# Shaping a nanobody against a DUF6275 family protein

The target is a DUF6275 family protein from Limosilactobacillus oris, and the sequence used here may be one domain of it. Its binding site combines short strand segments with neighbouring loops.

Target sequence: MTTEQFIKLAKEKVKDYTYQEVLCKDESYSDHFSTFVVWQVKVLQNYKALLATSINGDQHYYEATYNGDKNQLYLDVYNKEDNKNFGVKKHDDQKYTVQVIKNIPNSFLNIEMYDSKILFSTAAEKIGWRTHFTQAELDRLKQRDDIAIDWSKAIIEPVEDD

Starting nanobody (VHH): QVQLVESGGGVVQAGGSLRLSCAASGSGFRILSMAWYRQAPGNVRRLVAAITAGVGRTNYEDSVRGRFTISRDNAENTVSLQMNSLKPEDTAIYYCNVFFYNSDSKRYEDSWGQGTQVTVSS

Backbone model:
């Protein structure tokens, strides 16, 4: 079994399955689609490929596996069950507020963007001032001698980005 | 230590005005911010207005913006709240709060006044 022979056989089995199960034996469609390889691999005497068709609305993927030890081709048929998306933030993108005294809304740390001057006010961000910090920024702020915050008692809470 | 003395509360008709005052006294502190808070019965204490030391940046709760004015006298360490166009919803105990640097403890601290009752009758 060569790679070319494997792919030809795999495509043939995908076409047969598509004709029988997807097109419900409607011969008017039997030659109006293509079968293509998404990826393929060979390891020793074994071949594997993922295949799909050009049929609009066909959600199937086909995984063809040739076991060279048994001279058998397997066709696994996959249907998409679900499609979800997730927003992913880098670990260093999570931001936090710093409140010096619990339940005192004007005790939030504000840092001037340009000069890094300190102001205590609400957590609302105003032009030129920051109240949302990454963990890396917090670590740097803890090293500043001009910030007399007791970091063991400070309220550090995550915030959603705007 | 910081001692706070509040004055100016009372009873007033809707649409009326009151001026609250809070004087900070003592030694060994540097004021960073002064503020007024209020607490209505059954509710949490909420910020009404705050003013920063130095540049005098002000912040107001949305419901009082345009009606209340916070101001500060740096020489006397006094904060005032001018309350105009008072509504029954403004009825609460008003508290002065000072956020300061304590030069003895080398920490940021706050101190509260005793509270003064404001009652607005309809």
């Amino acid at each position: 079994m060569t790679t070319e022979q494997f792919i030809k056989l795999a495509k043939e089995k995908v076409k047969d399955y598509t004709y029988q199960e997807v097109l419900c034996k409607d011969e008017s469609y039997s030659d109006h689609f293509s079968t293509f390889v998404v990826w393929q691999v060979k390891v020793l005497q074994n071949y594997k490929a993922l295949l799909a068709t050009s049929i609009n609305g066909d959600q199937h993927y086909y995984e063809a596996t040739y076991n060279g030890d048994k001279n058998q081709l397997y066709l696994d048929v996959y249907n998409k069950e679900d499609n979800k998306n997730f927003g992913v933030k880098k670990h260093d993108d999570q931001k936090y507020t710093v409140q010096v005294i619990k339940n005192i809304p004007n005790s939030f740390l504000n840092i001037e963007m340009y000069d890094s001057k300190i102001l205590f006010s609400t957590a609302a961000e105003k032009i030129g001032w920051r109240t949302h910090f990454t963990q890396a920024e917090l670590d740097r702020l803890k090293q500043r001698d001009d910030i007399a915050i007791d970091w063991s008692k400070a309220i550090i809470e995550p915030v959603e980005d705007d | 230590q910081v001692q706070l003395v509040e004055s100016g509360g009372g009873v007033v008709q809707a649409g009326g005005s009151l001026r609250l005052s809070c004087a900070a006294s003592g030694s060994g502190f540097r004021i960073l911010s002064m503020a007024w808070y209020r607490q209505a019965p059954g509710n949490v204490r909420r910020l009404v207005a705050a003013i920063t030391a130095g540049v005098g940046r002000t912040n107001y709760e949305d419901s009082v913006r345009g009606r209340f004015t916070i101001s500060r006298d740096n020489a006397e360490n006094t904060v005032s709240l001018q309350m105009n166009s008072l509504k029954p919803e403004d009825t609460a105990i008003y508290y002065c709060n000072v956020f300061f640097y304590n030069s003895d403890s080398k920490r940021y601290e706050d101190s509260w006044g005793q509270g003064t009752q404001v009652t607005v009758s309809s």

Residues are numbered sequentially along each chain, not by an antibody scheme. The site runs mainly from target Val100 to Trp129, with Ala148 and Ile149 alongside, and the nanobody meets it with its three CDR loops and part of its framework. All structures and outcomes here are computed predictions, so real binding may differ.

Each design makes one replacement in the current lead, the best nanobody so far, and is compared with it.

## CDR3 and the loop from target Val100 to Ser107

Predicted binding strength for the Phe99Tyr design is lower than for the starting nanobody. Binder Phe99 packs against target Val100, Ile101, Ser107 and Phe120, a mostly nonpolar group. Tyrosine yields no reliable pose, perhaps because its hydroxyl finds neither room nor a partner there. Phe99 stays.

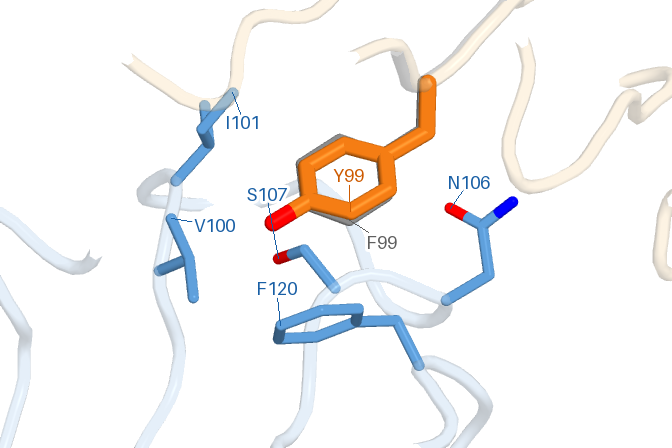
Phe99Tyr, with the old side chain in gray, the new one in orange, and target Val100, Ile101, Asn106, Ser107 and Phe120 in blue. Only one of the repeated predictions is pictured each time, with dashes for its possible hydrogen bonds; the text follows the consensus of the predictions, so the two can differ.

The Asp110Leu replacement is expected to leave the nanobody less able to bind, and it is not kept. Binder Asp110 lies against target Ile101 and Ile104. Leucine seems a natural partner for them, yet the model cannot place this design with confidence. Removing the charge is apparently not enough.

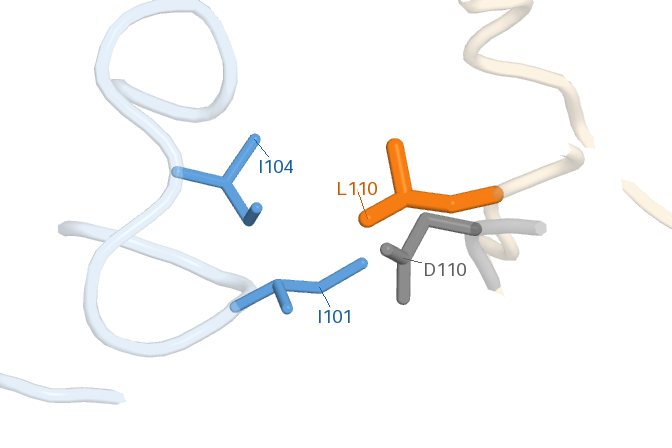
Asp110Leu beside target Ile101 and Ile104.

Modelled binding by the Asn97Tyr design trails that of the current lead. Binder Asn97 only grazes target Ile104 and Asn106, and with tyrosine the pose becomes uncertain. A light contact need not mean there is space for an aromatic ring. Asn97 remains.

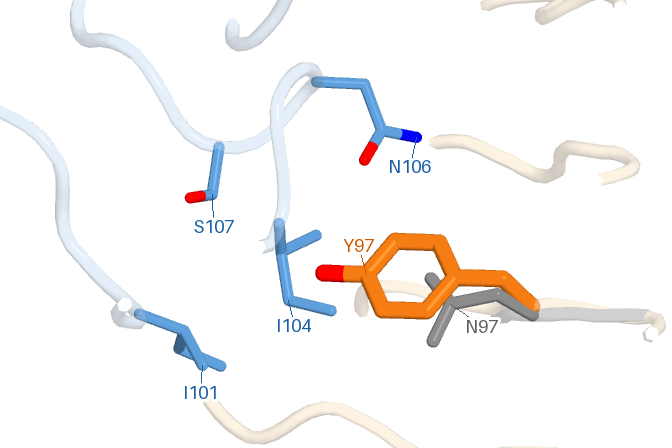
Asn97Tyr near target Ile101, Ile104, Asn106 and Ser107.

## CDR2 and the stretch from target Leu119 to Trp129

For Thr52Lys, the prediction is weaker binding. Binder Thr52 rests on target Leu119, whereas lysine gives no dependable pose. A long, charged side chain is probably a poor substitute for a compact one against this leucine, and threonine is retained.

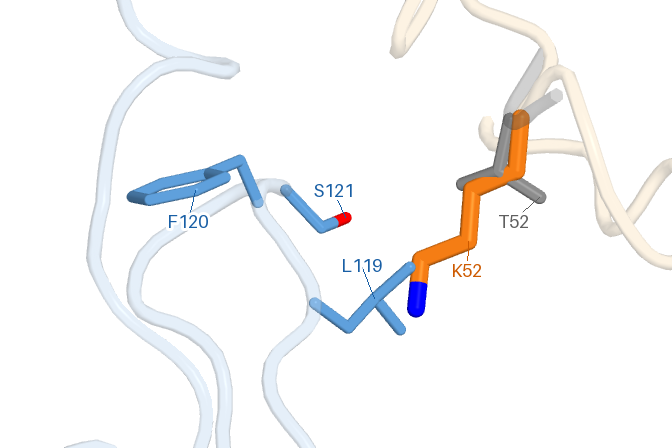
Thr52Lys near target Leu119, Phe120 and Ser121.

Computed binding strength for the Arg57Met design is higher than for the current lead. Binder Arg57 packs against target Leu119, Lys126 and Trp129, and methionine keeps the same partners. The likely benefit is chemical: a flexible, neutral chain covers the leucine and tryptophan without bringing a positive charge close to the lysine. This design becomes the current lead.

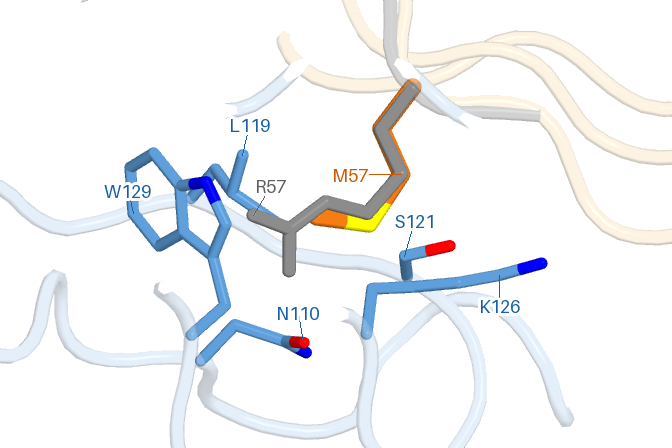
Arg57Met among target Asn110, Leu119, Ser121, Lys126 and Trp129.

The Asn59Thr replacement is predicted to leave the nanobody much less able to bind. Binder Asn59 hydrogen-bonds to target Ser121 and Thr122 and also packs against the latter. With threonine, no convincing pose emerges. Although polar, it may lack the reach and geometry of the amide, so Asn59 stays.

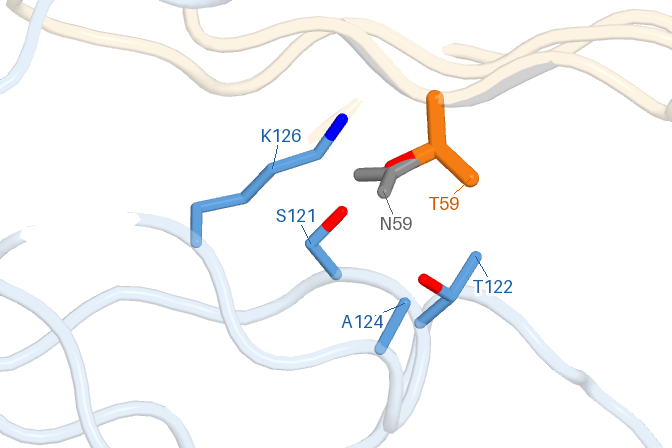
Asn59Thr near target Ser121, Thr122, Ala124 and Lys126.

## CDR1 at target Asn106, and the length of CDR3

Predicted binding by the Ser33Ala design falls far behind that of the current lead. Binder Ser33 forms a hydrogen bond with target Asn106. Alanine removes just the hydroxyl, yet the model loses confidence in the complex, which suggests that a polar partner matters here. The replacement is dropped.

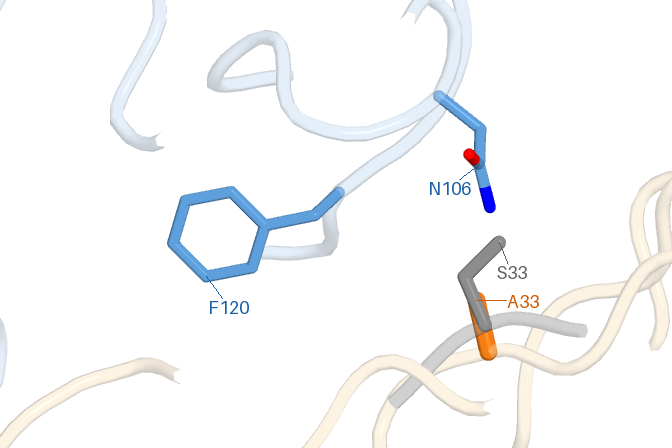
Ser33Ala beside target Asn106 and Phe120.

For Glu109Thr, the prediction is essentially no change. Glutamate and threonine at this binder position both merely brush target Ile101, so the side chain seems to contribute little. The current lead keeps Glu109.

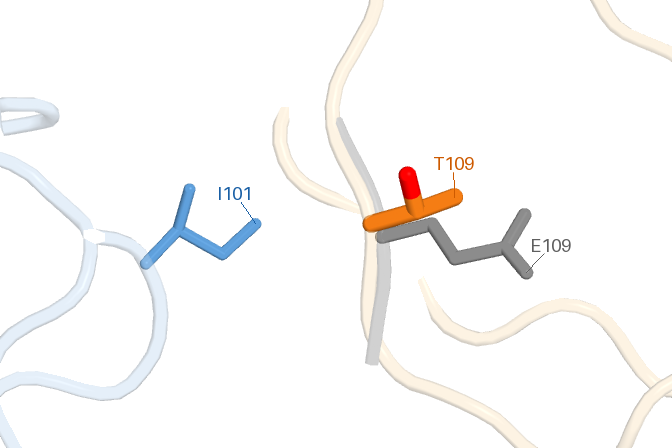
Glu109Thr near target Ile101.

Modelled binding strength for the Tyr101Val design is far lower than for the current lead. Binder Tyr101 packs against target Ala148, and valine leaves the pose unresolved. The large ring may be needed to reach that alanine or to support the shape of CDR3. Tyr101 is retained.

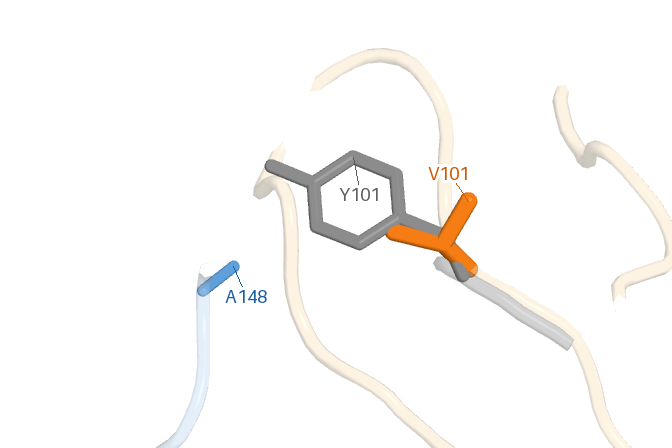
Tyr101Val near target Ala148.

The Asp110Ile replacement is expected to leave the nanobody better able to bind, and it joins Met57 in the current lead. Like aspartate, binder Ile110 packs against target Ile101 and Ile104, but it offers them a hydrocarbon surface. Since leucine fared worse, shape probably matters too, and isoleucine branches closer to the backbone. The comparison is imperfect, however, because leucine was tried before Met57 was in place.

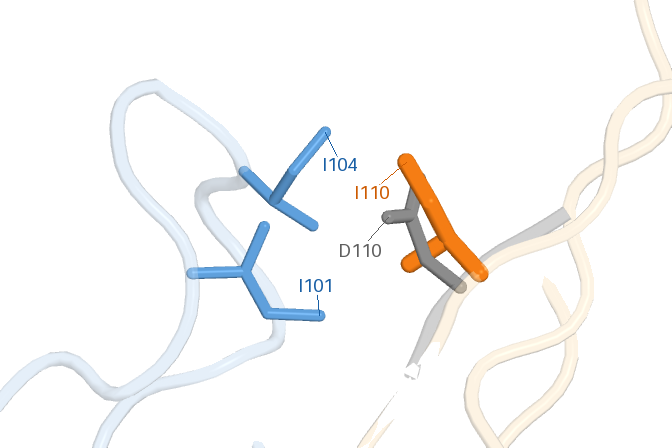
Asp110Ile beside target Ile101 and Ile104.

## CDR2 around target Lys126

Computed binding by the Met57Arg design, which restores the original residue, lags far behind that of the current lead. Binder Arg57 gains a hydrogen bond to target Asn110 and still packs against Leu119 and Lys126, but it loses methionine's contact with Trp129. The new bond apparently cannot offset that loss and the charge near the lysine. Met57 stays, now favored in two different backgrounds.

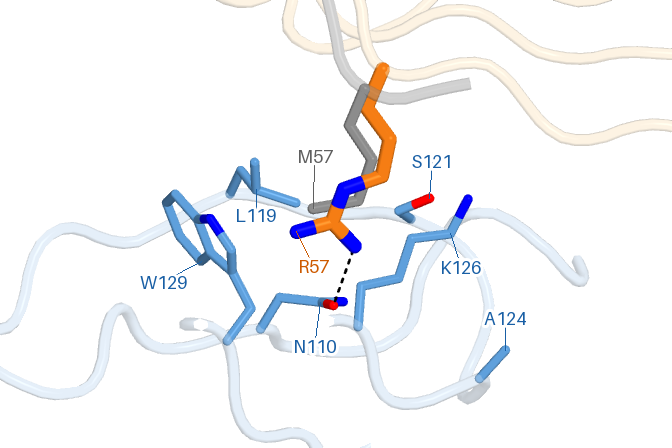
Met57Arg among target Asn110, Leu119, Ser121, Ala124, Lys126 and Trp129.

For Thr58Glu, the prediction is about the same binding. Binder residue 58 hydrogen-bonds to target Lys126 through its backbone, which glutamate does as well as threonine. The added negative charge forms no salt bridge with the lysine, and Thr58 remains.

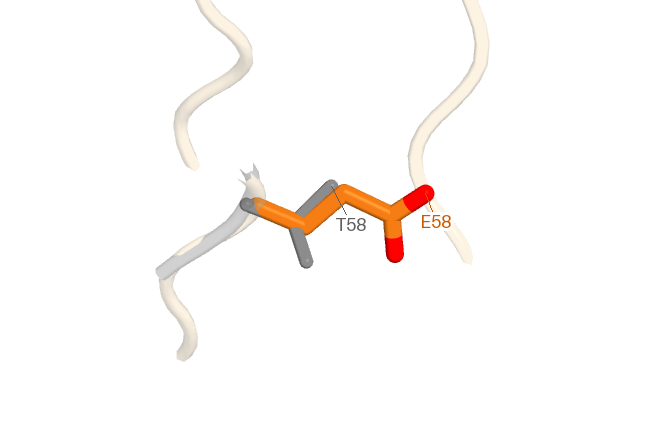
Thr58Glu, with no target residue close enough to be drawn.

Predicted binding strength for the Asn59Phe design is lower than for the current lead. Phenylalanine preserves the packing against target Thr122 but gives up the hydrogen bonds to Ser121 and Thr122. Together with the threonine result, this points to a need for the amide itself, and binder Asn59 is kept.

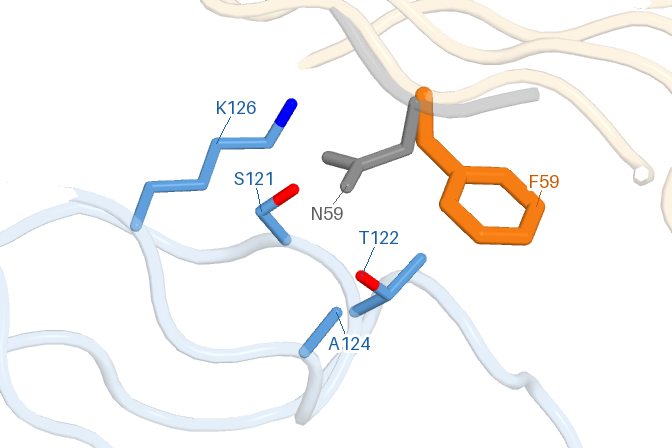
Asn59Phe near target Ser121, Thr122, Ala124 and Lys126.

## CDR1 at target Phe120, and the tip of CDR3

The Leu32Thr replacement is expected to leave the nanobody less able to bind. Binder Leu32 packs against target Phe120, while the shorter, more polar threonine hardly reaches it. Elsewhere, binder Val55 gains a contact with target Trp129, but this does not seem to compensate. Leu32 stays.

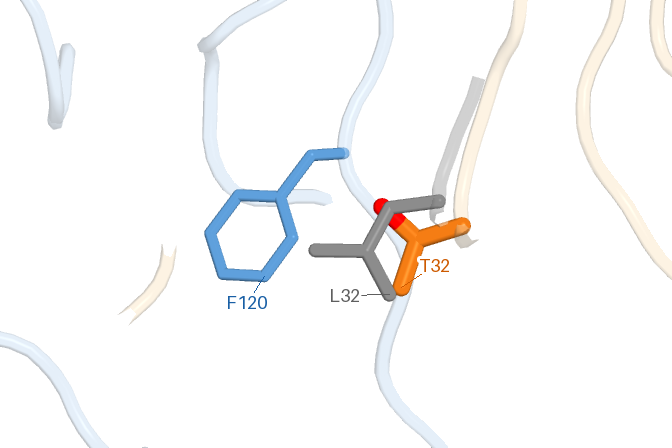
Leu32Thr beside target Phe120.

Modelled binding by the Ser33Asn design surpasses that of the current lead. Binder Asn33 keeps a hydrogen bond to target Asn106, packs against it, and adds hydrogen bonds to the backbone of both Asn106 and Phe120. Alanine removed polar bonding here, whereas the longer amide extends it, plausibly anchoring the loop and the strand together. Asn33 is carried forward with Met57 and Ile110.

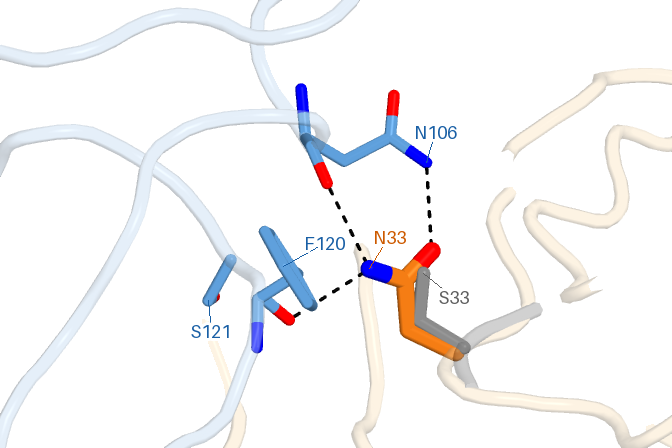
Ser33Asn beside target Asn106, Phe120 and Ser121.

For Asp104Tyr, the prediction is much weaker binding. Neither aspartate nor tyrosine at this binder position makes a steady contact with the target, yet the nanobody adopts a different pose. Direct contacts do not explain the result, though a change in CDR3 conformation might. Asp104 is retained.

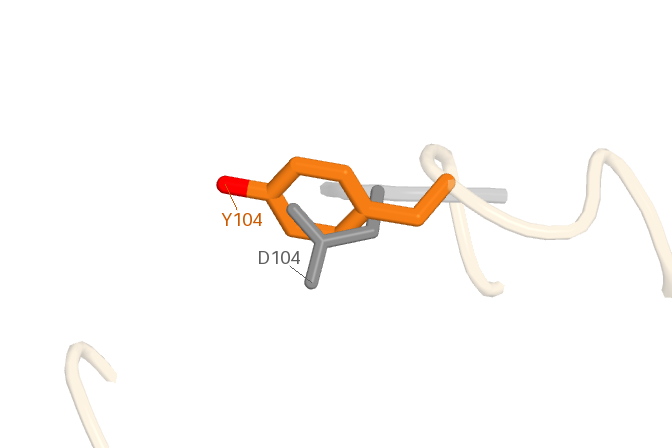
Asp104Tyr, with no target residue close enough to be drawn.

## The whole interface

The best design overall carries Ser33Asn, Arg57Met and Asp110Ile. It is predicted to bind far better than the starting nanobody, and its interface is modelled with confidence.

Final nanobody: QVQLVESGGGVVQAGGSLRLSCAASGSGFRILNMAWYRQAPGNVRRLVAAITAGVGMTNYEDSVRGRFTISRDNAENTVSLQMNSLKPEDTAIYYCNVFFYNSDSKRYEISWGQGTQVTVSS

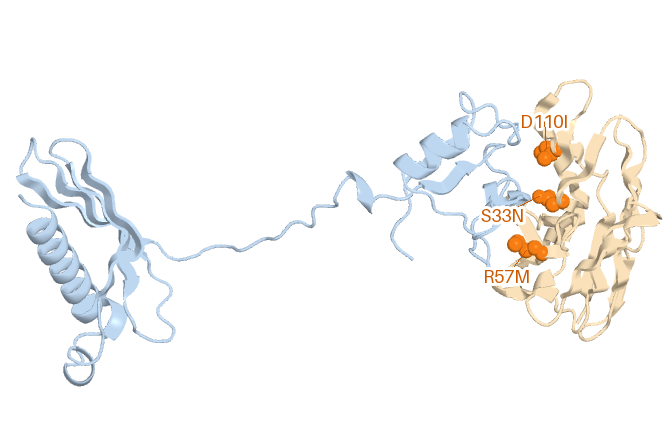
The final complex, with the target in pale blue, the nanobody in pale orange and the side chains that differ from the start as orange spheres.

## What this target wants from a binder

The predictions favor well-fitted nonpolar side chains on the target's hydrophobic patches. On the binder, that means Leu32 against Phe120, Phe99 against Val100, Ile101 and Phe120, and Ile110 against Ile101 and Ile104. Neutral Met57 suits target Leu119, Lys126 and Trp129, compact Thr52 suits Leu119, and the ring of binder Tyr101 suits Ala148. Binder Tyr108, Trp112 and Leu47 add further packing, though no replacements were tried there.

At the polar anchors, the predictions favor amides. Binder Asn33 engages target Asn106 and the Phe120 backbone, while binder Asn59 engages Ser121 and Thr122. In the final model, binder Tyr37 and Asn97 also hydrogen-bond to target Asn106.

The predictions argue against lysine at binder position 52, arginine at 57, tyrosine at 97 or 99, smaller side chains at 32 or 101, and loss of hydrogen bonding at 33 or 59. They also caution against treating leucine and isoleucine as interchangeable at binder position 110. Binder positions 58 and 109 tolerate the replacements tried, but Asp104 shows that a residue without a steady target contact is not necessarily free to change.